The target is a GNAT family N-acetyltransferase from Micrococcales.

Target sequence: MGPTDLAVEQGTPDDVTQAVALLDGARRWLHERSIDQWRHAIPAEVVLGDAERGELFVVRDQSGLQAIITVTDHDAETWGTDTAPALYVHRLAVAQASRGRGLGHELLSWASARAADQRKTFVRLDCTDDNHGLRRFYESQGFQHVRDTTVTAPGSTRVLGSSLYQRAVASPDRGPGRHGDERSDARRT

Starting nanobody, numbered sequentially along the chain: QVQLQESGGGSVQAGGSLRLSCVASGSISGIFLMDWYRQAPGKQRELVAGIFSSGYTIYGDFVKGRFTISRDNAKNTVYLQMDSLKPEDTAVYYCAATARIGEGRYGTYWGHGTQVTVSS

Structure prediction before any mutation:
Amino acid sequence: MGPTDLAVEQGTPDDVTQAVALLDGARRWLHERSIDQWRHAIPAEVVLGDAERGELFVVRDQSGLQAIITVTDHDAETWGTDTAPALYVHRLAVAQASRGRGLGHELLSWASARAADQRKTFVRLDCTDDNHGLRRFYESQGFQHVRDTTVTAPGSTRVLGSSLYQRAVASPDRGPGRHGDERSDARRT
Amino acid sequence: QVQLQESGGGSVQAGGSLRLSCVASGSISGIFLMDWYRQAPGKQRELVAGIFSSGYTIYGDFVKGRFTISRDNAKNTVYLQMDSLKPEDTAVYYCAATARIGEGRYGTYWGHGTQVTVSS
């Protein structure tokens, strides 16, 4: 109920049609600028799966869905053997009518709060490596570039270049709970 | 509701220092993260520093050790110590808080901002 009351809710299968429309709008905007991210429409079954697994989150108002974000606790296809405890952000999209209202920024802040509450070390995300605008946005939000890699596009066999980013939300030597063990020699005890 | 009050902005010469303060009041028990953001004219709002309820801190890449965020929990106040200021640090600096506002729900609250101006 404060001055900036952003209500992020868990999405349901009933949200899928509007979520797909939101993603398609973002895809068309990128396509008009020859950016390869989401070149093909994201299949409705991908978004339905997100909702059924409880991984889809939405922002609604009286005119409908204004933003979506999918969060997962794994992304081995993209991050491979880098299993540090992280919350993975996918399919972050904001309605065109709501652009300029900072919803992307607020959803990333929401994801960071959620990740910290779940005792993760990082929030992680990726975009096509040619999406320089989105890369600069992530960098302005405190995300650090980790590496570039290749990924298979959602619902496709097409391979894309991807730039991987993360932002820490806790010390790498955090206490009990889920964590990666790839750098055990770096612990401070 | 959470209210945030910034103070400590002003004008300084390049190389100078400022300390910003942000006092949180109202329903503050659910605050999970407090941040400083800045926005220069014509630019995106960008993260300067953040401090989680755990005490863990994060910094924007441009900070490069020049700024330090800290917290006094007894006063519900977050500080931003800004040293070695450069003209490119000129911006409005905003305090923000992310708080639990219900089961599974989080809200973000913003201060009104404080101007920092760094002269050559």

All structures and outcomes here are model predictions, and none has been checked by experiment.

What does p.Tyr56Trp do in the binder's CDR2? Tyr56 lies along the target's Ala168 to Ser171. Predicted binding is about the same, so the starting design remains the parent. The pose shifts, and tryptophan hydrogen-bonds to the backbone of target Val169 but leaves Ala168, perhaps an even trade.

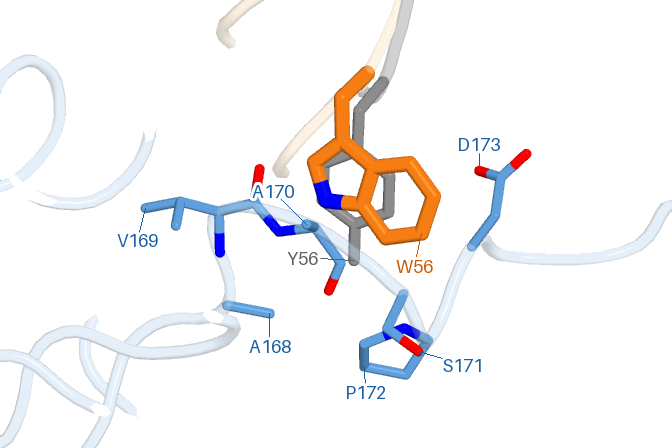
The p.Tyr56Trp edit beside target Ala168 to Asp173, with the old side chain gray, the new one orange and target residues blue. These views use one predicted model apiece and draw its polar contacts as dashes; the text goes by what most predictions agree on, which may be fewer bonds.

How does p.Thr108Ile fare in CDR3? Thr108 rests against the target's Glu106. The variant is predicted to bind far more tightly and becomes the parent. In a shifted pose, Ile108 keeps that contact, nestles against target Leu6 and pairs with it backbone to backbone. A hydrophobic side chain probably suits this leucine and helps align CDR3 with the target's strand.

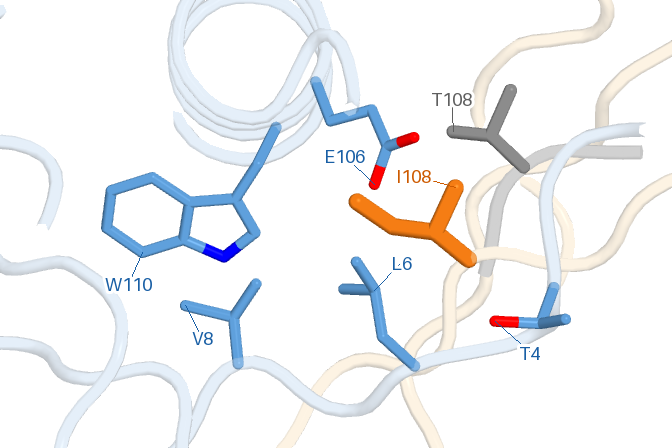
The p.Thr108Ile edit with target Leu6, Val8, Glu106 and Trp110.

What about p.Leu33Phe in CDR1? Leu33 now sits against Ser109 and Ala113 on a target helix. Predicted binding is much weaker, and the edit is dropped. Phenylalanine only grazes those residues, suggesting that a rigid ring fits poorly so close to the helix.

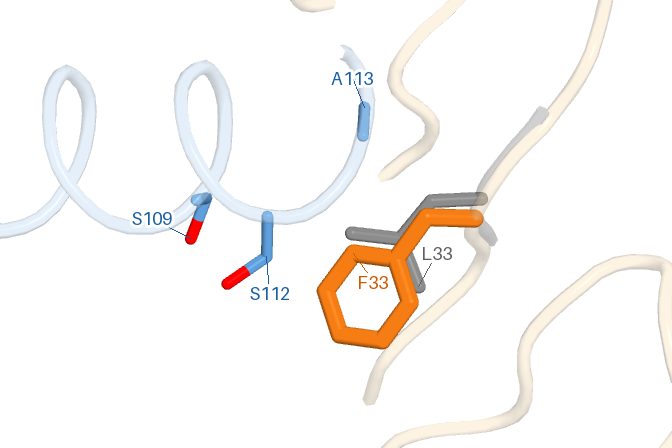
The p.Leu33Phe edit with target Ser109, Ser112 and Ala113.

What follows from p.Tyr106Gly in CDR3? Tyr106 pairs its backbone with target Val8, leans on Trp110 and Arg114, and hydrogen-bonds to Arg114 and Asp117. The calculation strongly disfavors the variant, so the parent stays. No reliable pose emerges. Glycine removes the ring and loosens the backbone, probably undoing an anchor between the target's strand and helix.

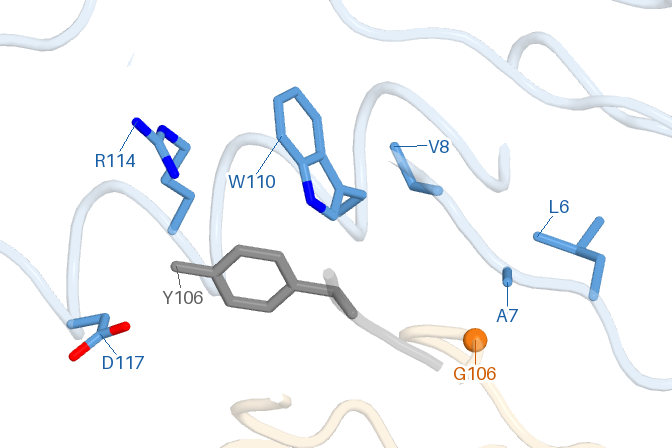
The p.Tyr106Gly variant laid onto the parent's pose, with target Val8, Trp110, Arg114 and Asp117.

How do p.Tyr56Phe and p.Ile108Asn act together? The binder's Tyr56 covers target Ala168 to Ser171, while Ile108 meets Leu6 and Glu106. The pair ranks far worse and is set aside. Phe56 keeps tyrosine's contacts, whereas Asn108 hydrogen-bonds to the Glu106 backbone and loses Leu6 entirely. That makes the polar asparagine the likelier cause, though neither edit is tested alone.

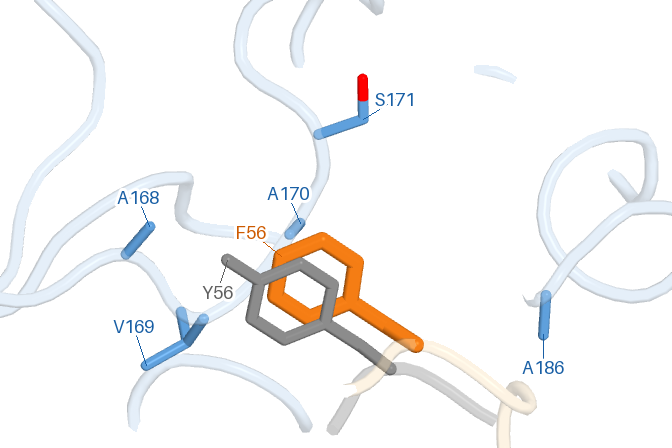
The p.Tyr56Phe edit with target Ala168 to Ser171.

What happens with p.Tyr56Lys and p.Ile58Gln? In CDR2, Tyr56 lines the target's Ala168 to Ser171, and Ile58 touches its Arg167. The edits are expected to reduce affinity sharply and are not kept. The model cannot place this variant with confidence. Flexible polar side chains may lack the packing surface this patch needs, but the blame cannot be divided.

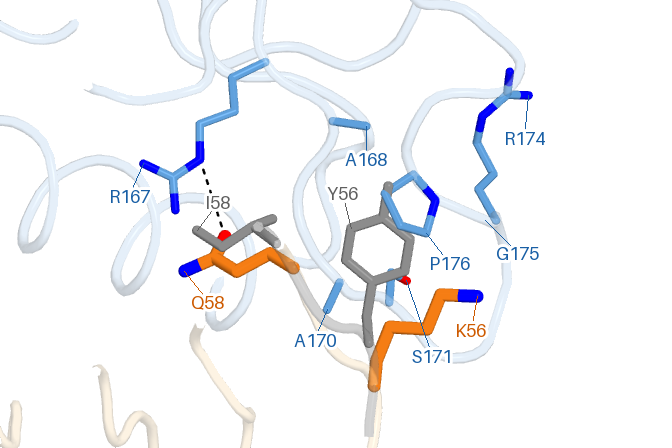
The p.Tyr56Lys and p.Ile58Gln edits with target Arg167, Ala168, Ala170 and Ser171.

Where do p.Arg100Asn and p.Tyr106Leu lead? In CDR3, Arg100 only brushes target Asp117, while Tyr106 engages Val8, Trp110, Arg114 and Asp117. The variant ranks much worse, leaving the parent in place. Its pose is uncertain. Since Arg100 makes so little contact, losing the aromatic ring at 106 is the more plausible explanation.

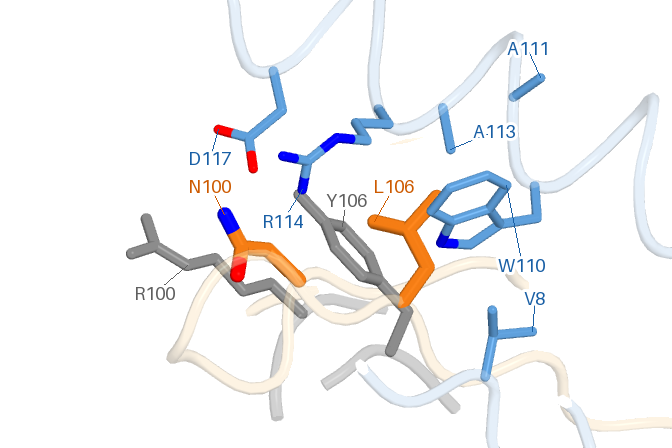
The p.Arg100Asn and p.Tyr106Leu variant laid onto the parent's pose, with target Val8, Trp110, Arg114 and Asp117.

What comes of p.Gly104Leu with p.Arg105Ser? In CDR3, Gly104 pairs its backbone with target Gln10, and Arg105 forms a salt bridge with Glu9. Predicted binding is far weaker, and both edits are discarded. Leu104 touches Gln10 without the backbone pairing, and Ser105 loses the salt bridge and just skims Val8. Either change could unsettle the loop against the strand.

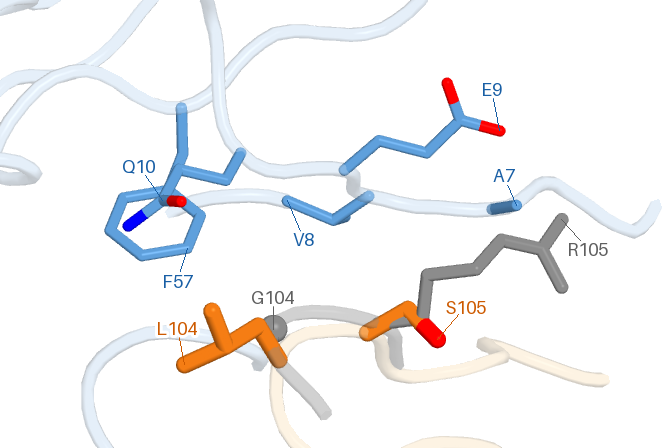
The p.Gly104Leu and p.Arg105Ser edits with target Val8, Glu9 and Gln10.

How does CDR1 respond to p.Phe32Ile? Phe32 rests on the target helix at Ala113 and Asp117. The edit is expected to enhance affinity, and this variant becomes the parent. Isoleucine touches the same residues, while contacts elsewhere are both gained and lost. A smaller side chain may sit more easily here, though the contacts give no clear explanation.

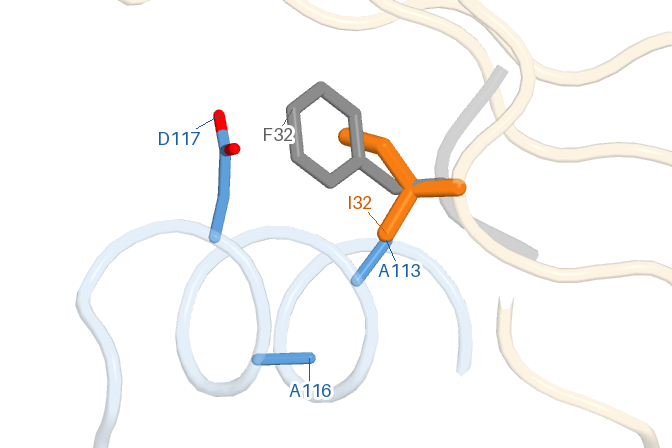
The p.Phe32Ile edit with target Ala113, Ala116 and Asp117.

What does p.Arg105Ser do alone? The binder's Arg105 forms a salt bridge with target Glu9. The ranking hardly moves, and the parent is retained. Serine again gives up the bridge, which therefore seems dispensable. This points to p.Gly104Leu as the trouble in the earlier pair, although the parent has since changed.

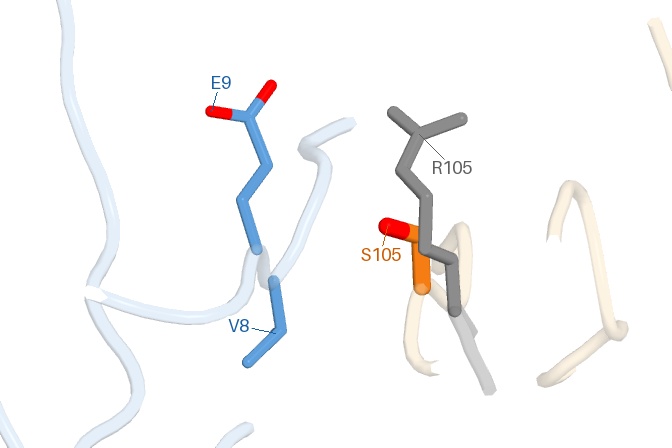
The p.Arg105Ser edit with target Val8 and Glu9.

What if p.Tyr56Trp is combined with p.Tyr106Trp? The binder's Tyr56 follows target Ala168 to Ser171, while Tyr106 pairs with Val8 and contacts Trp110, Arg114 and Asp117. The calculation favors the variant, making it the new parent. Trp56 reaches target Pro172 and hydrogen-bonds to the Ala168 backbone. Trp106 lets go of Asp117 but keeps its backbone pairing and adds packing against Val8 and Phe57, so its broader ring probably suits this hydrophobic spot. Trp56 alone made no difference earlier, but that was in another pose, so the credit stays unassigned.

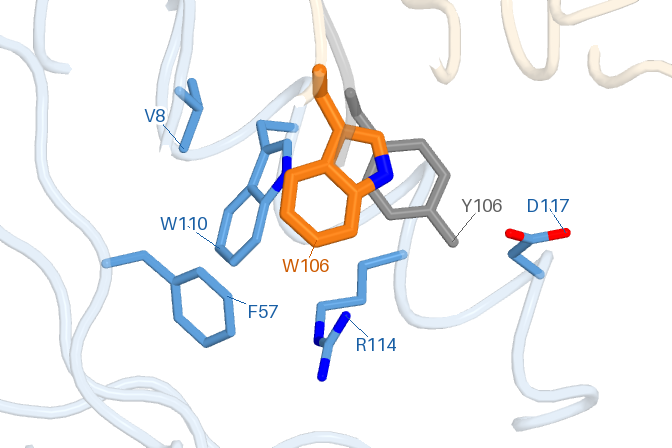
The p.Tyr106Trp edit with target Val8, Phe57, Trp110, Arg114 and Asp117.

How do p.Phe52Ile and p.Trp56Phe play out in CDR2? Phe52 touches target Ser112, Ala116 and Val169, and Trp56 spans Ala168 to Pro172. Predicted affinity is essentially level, and the parent stays. Ile52 loses Ser112, while Phe56 loses Ser171, Pro172 and the hydrogen bond. The remaining hydrophobic contact around target Val169 appears sufficient.

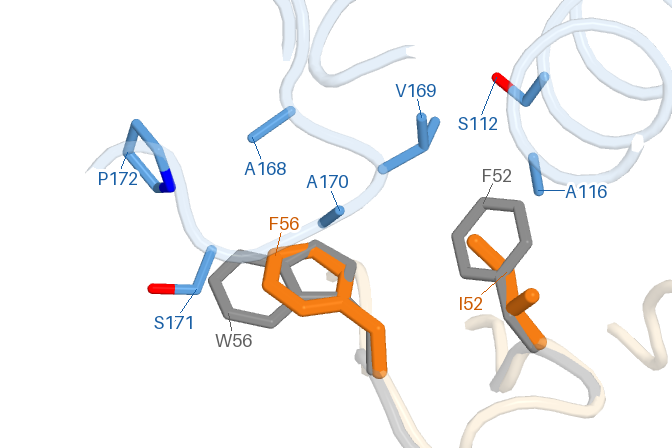
The p.Phe52Ile and p.Trp56Phe edits with target Ser112, Ala116 and Ala168 to Pro172.

What is the effect of restoring the starting residues with p.Ile32Phe and p.Trp56Tyr? The binder's Ile32 meets target Ala113 and Asp117, while Trp56 covers Ala168 to Pro172. The variant is predicted to bind much more weakly and is not kept. Phe32 has the same partners as isoleucine, and Tyr56 loses Pro172 and the backbone hydrogen bond. The result fits the earlier preference for isoleucine at 32, but either edit may contribute.

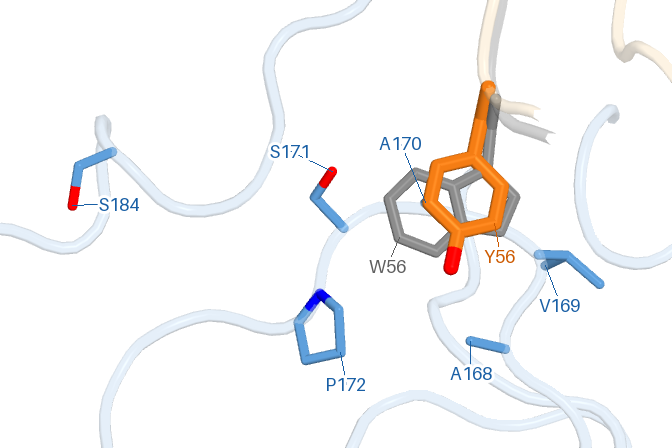
The p.Trp56Tyr edit with target Ala168 to Pro172.

What about p.Phe52Trp together with p.Tyr109Arg? Phe52 in CDR2 sits among target Ser112, Ala116 and Val169, and Tyr109 in CDR3 touches Asp5. The pair is heavily disfavored by the calculation and dropped. No dependable pose is found. Tryptophan may be too large for the space between helix and loop, or arginine may disturb CDR3 despite the nearby acid.

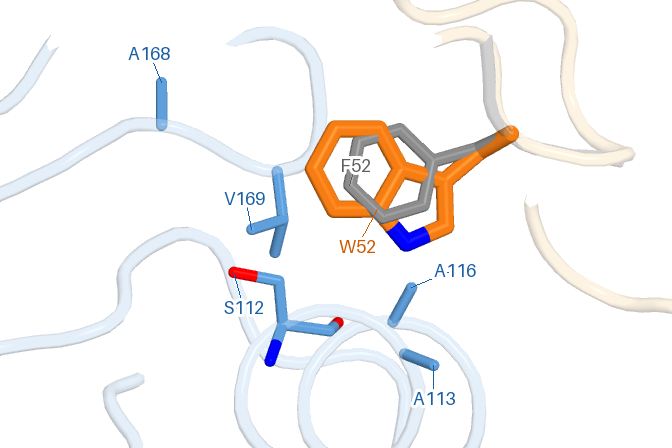
The p.Phe52Trp edit, with the variant laid onto the parent's pose, beside target Ser112, Ala116 and Val169.

How much does p.Arg100Thr matter? In this parent, Arg100 of CDR3 forms a salt bridge with target Asp117. The variant ranks about the same, so the parent holds. Threonine makes no lasting target contact, and the binder's Gly104 loses its pairing with Gln10. Neither interaction seems essential, so the earlier setback involving Leu104 may owe more to bulk or loop shape than to that lost bond.

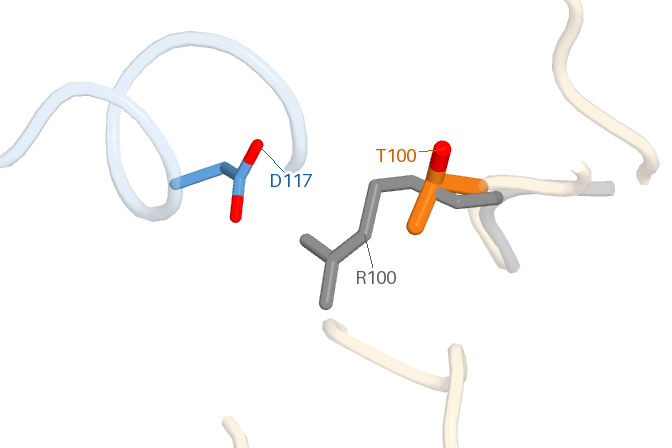
The p.Arg100Thr edit with target Asp117.

What does p.Ile32Ser change? The binder's Ile32 lies against target Ala113 and Asp117. Predicted binding is comparable, and isoleucine stays. Serine keeps the Ala113 contact and hydrogen-bonds to Asp117. With both isoleucine and serine accepted, avoiding a bulky ring seems to matter more here than being hydrophobic.

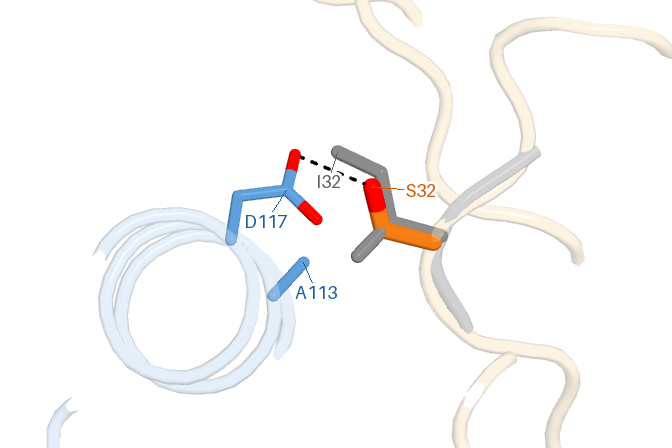
The p.Ile32Ser edit with target Ala113 and Asp117.

Where does p.Ile108Leu land? Ile108 in CDR3 pairs with the backbone of target Leu6 and touches both Leu6 and Glu106. The calculation shows no real preference, and the parent is unchanged. Leucine preserves all these contacts, suggesting that an aliphatic side chain of this size is what counts, whatever its branching.

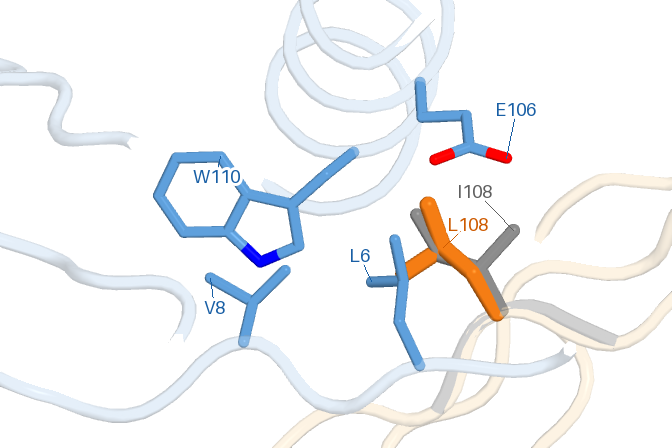
The p.Ile108Leu edit with target Leu6, Val8, Glu106 and Trp110.

How does p.Tyr109Phe compare? Tyr109 in CDR3 lies against target Asp5. Affinity is expected to stay much the same, and the edit is not adopted. Phenylalanine makes the same contact, so the hydroxyl probably adds little.

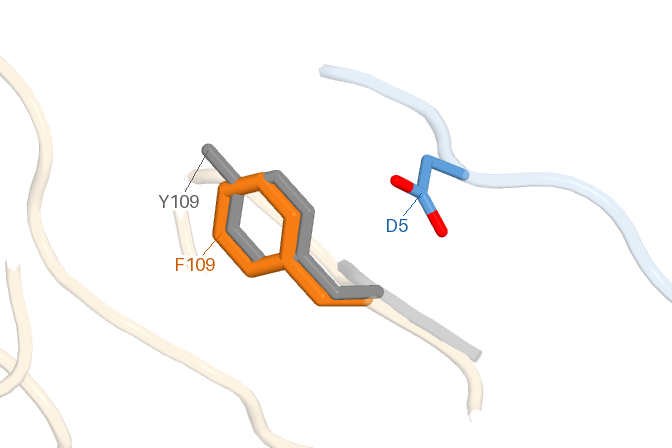
The p.Tyr109Phe edit with target Asp5.

The best design overall carries p.Phe32Ile, p.Tyr56Trp, p.Tyr106Trp and p.Thr108Ile. It ranks far better than the starting nanobody, and its interface is predicted with confidence.

Final sequence: QVQLQESGGGSVQAGGSLRLSCVASGSISGIILMDWYRQAPGKQRELVAGIFSSGWTIYGDFVKGRFTISRDNAKNTVYLQMDSLKPEDTAVYYCAATARIGEGRWGIYWGHGTQVTVSS

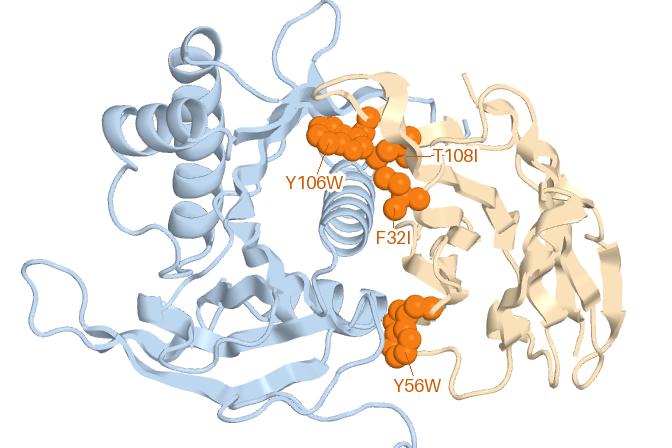
The whole final complex, with the target pale blue, the binder pale orange and the side chains that differ from the start as orange spheres.

Above all, the predictions favor a CDR3 that runs along the target's Leu6 to Gln10 strand, pairing backbone to backbone. Binder position 108 wants isoleucine or leucine against target Leu6, and 106 wants a large aromatic ring near Val8, Trp110 and Arg114, with tryptophan also reaching Phe57. Variants with asparagine at 108, glycine or leucine at 106, or leucine in place of Gly104 rank much worse, though only glycine at 106 was tested alone.

Against the target helix around Ala113, the calculation prefers isoleucine or serine at binder position 32 and leucine at 33, and disfavors phenylalanine at either. Around target Arg167 to Pro172, it supports a hydrophobic CDR2, with phenylalanine or isoleucine at 52, an aromatic at 56 and isoleucine at 58. Paired edits caution against tryptophan at 52, lysine at 56, glutamine at 58 and arginine at 109. The salt bridges from the binder's Arg100 and Arg105 can each be lost at little predicted cost, so well-fitted packing appears to matter more to this target than charge pairing.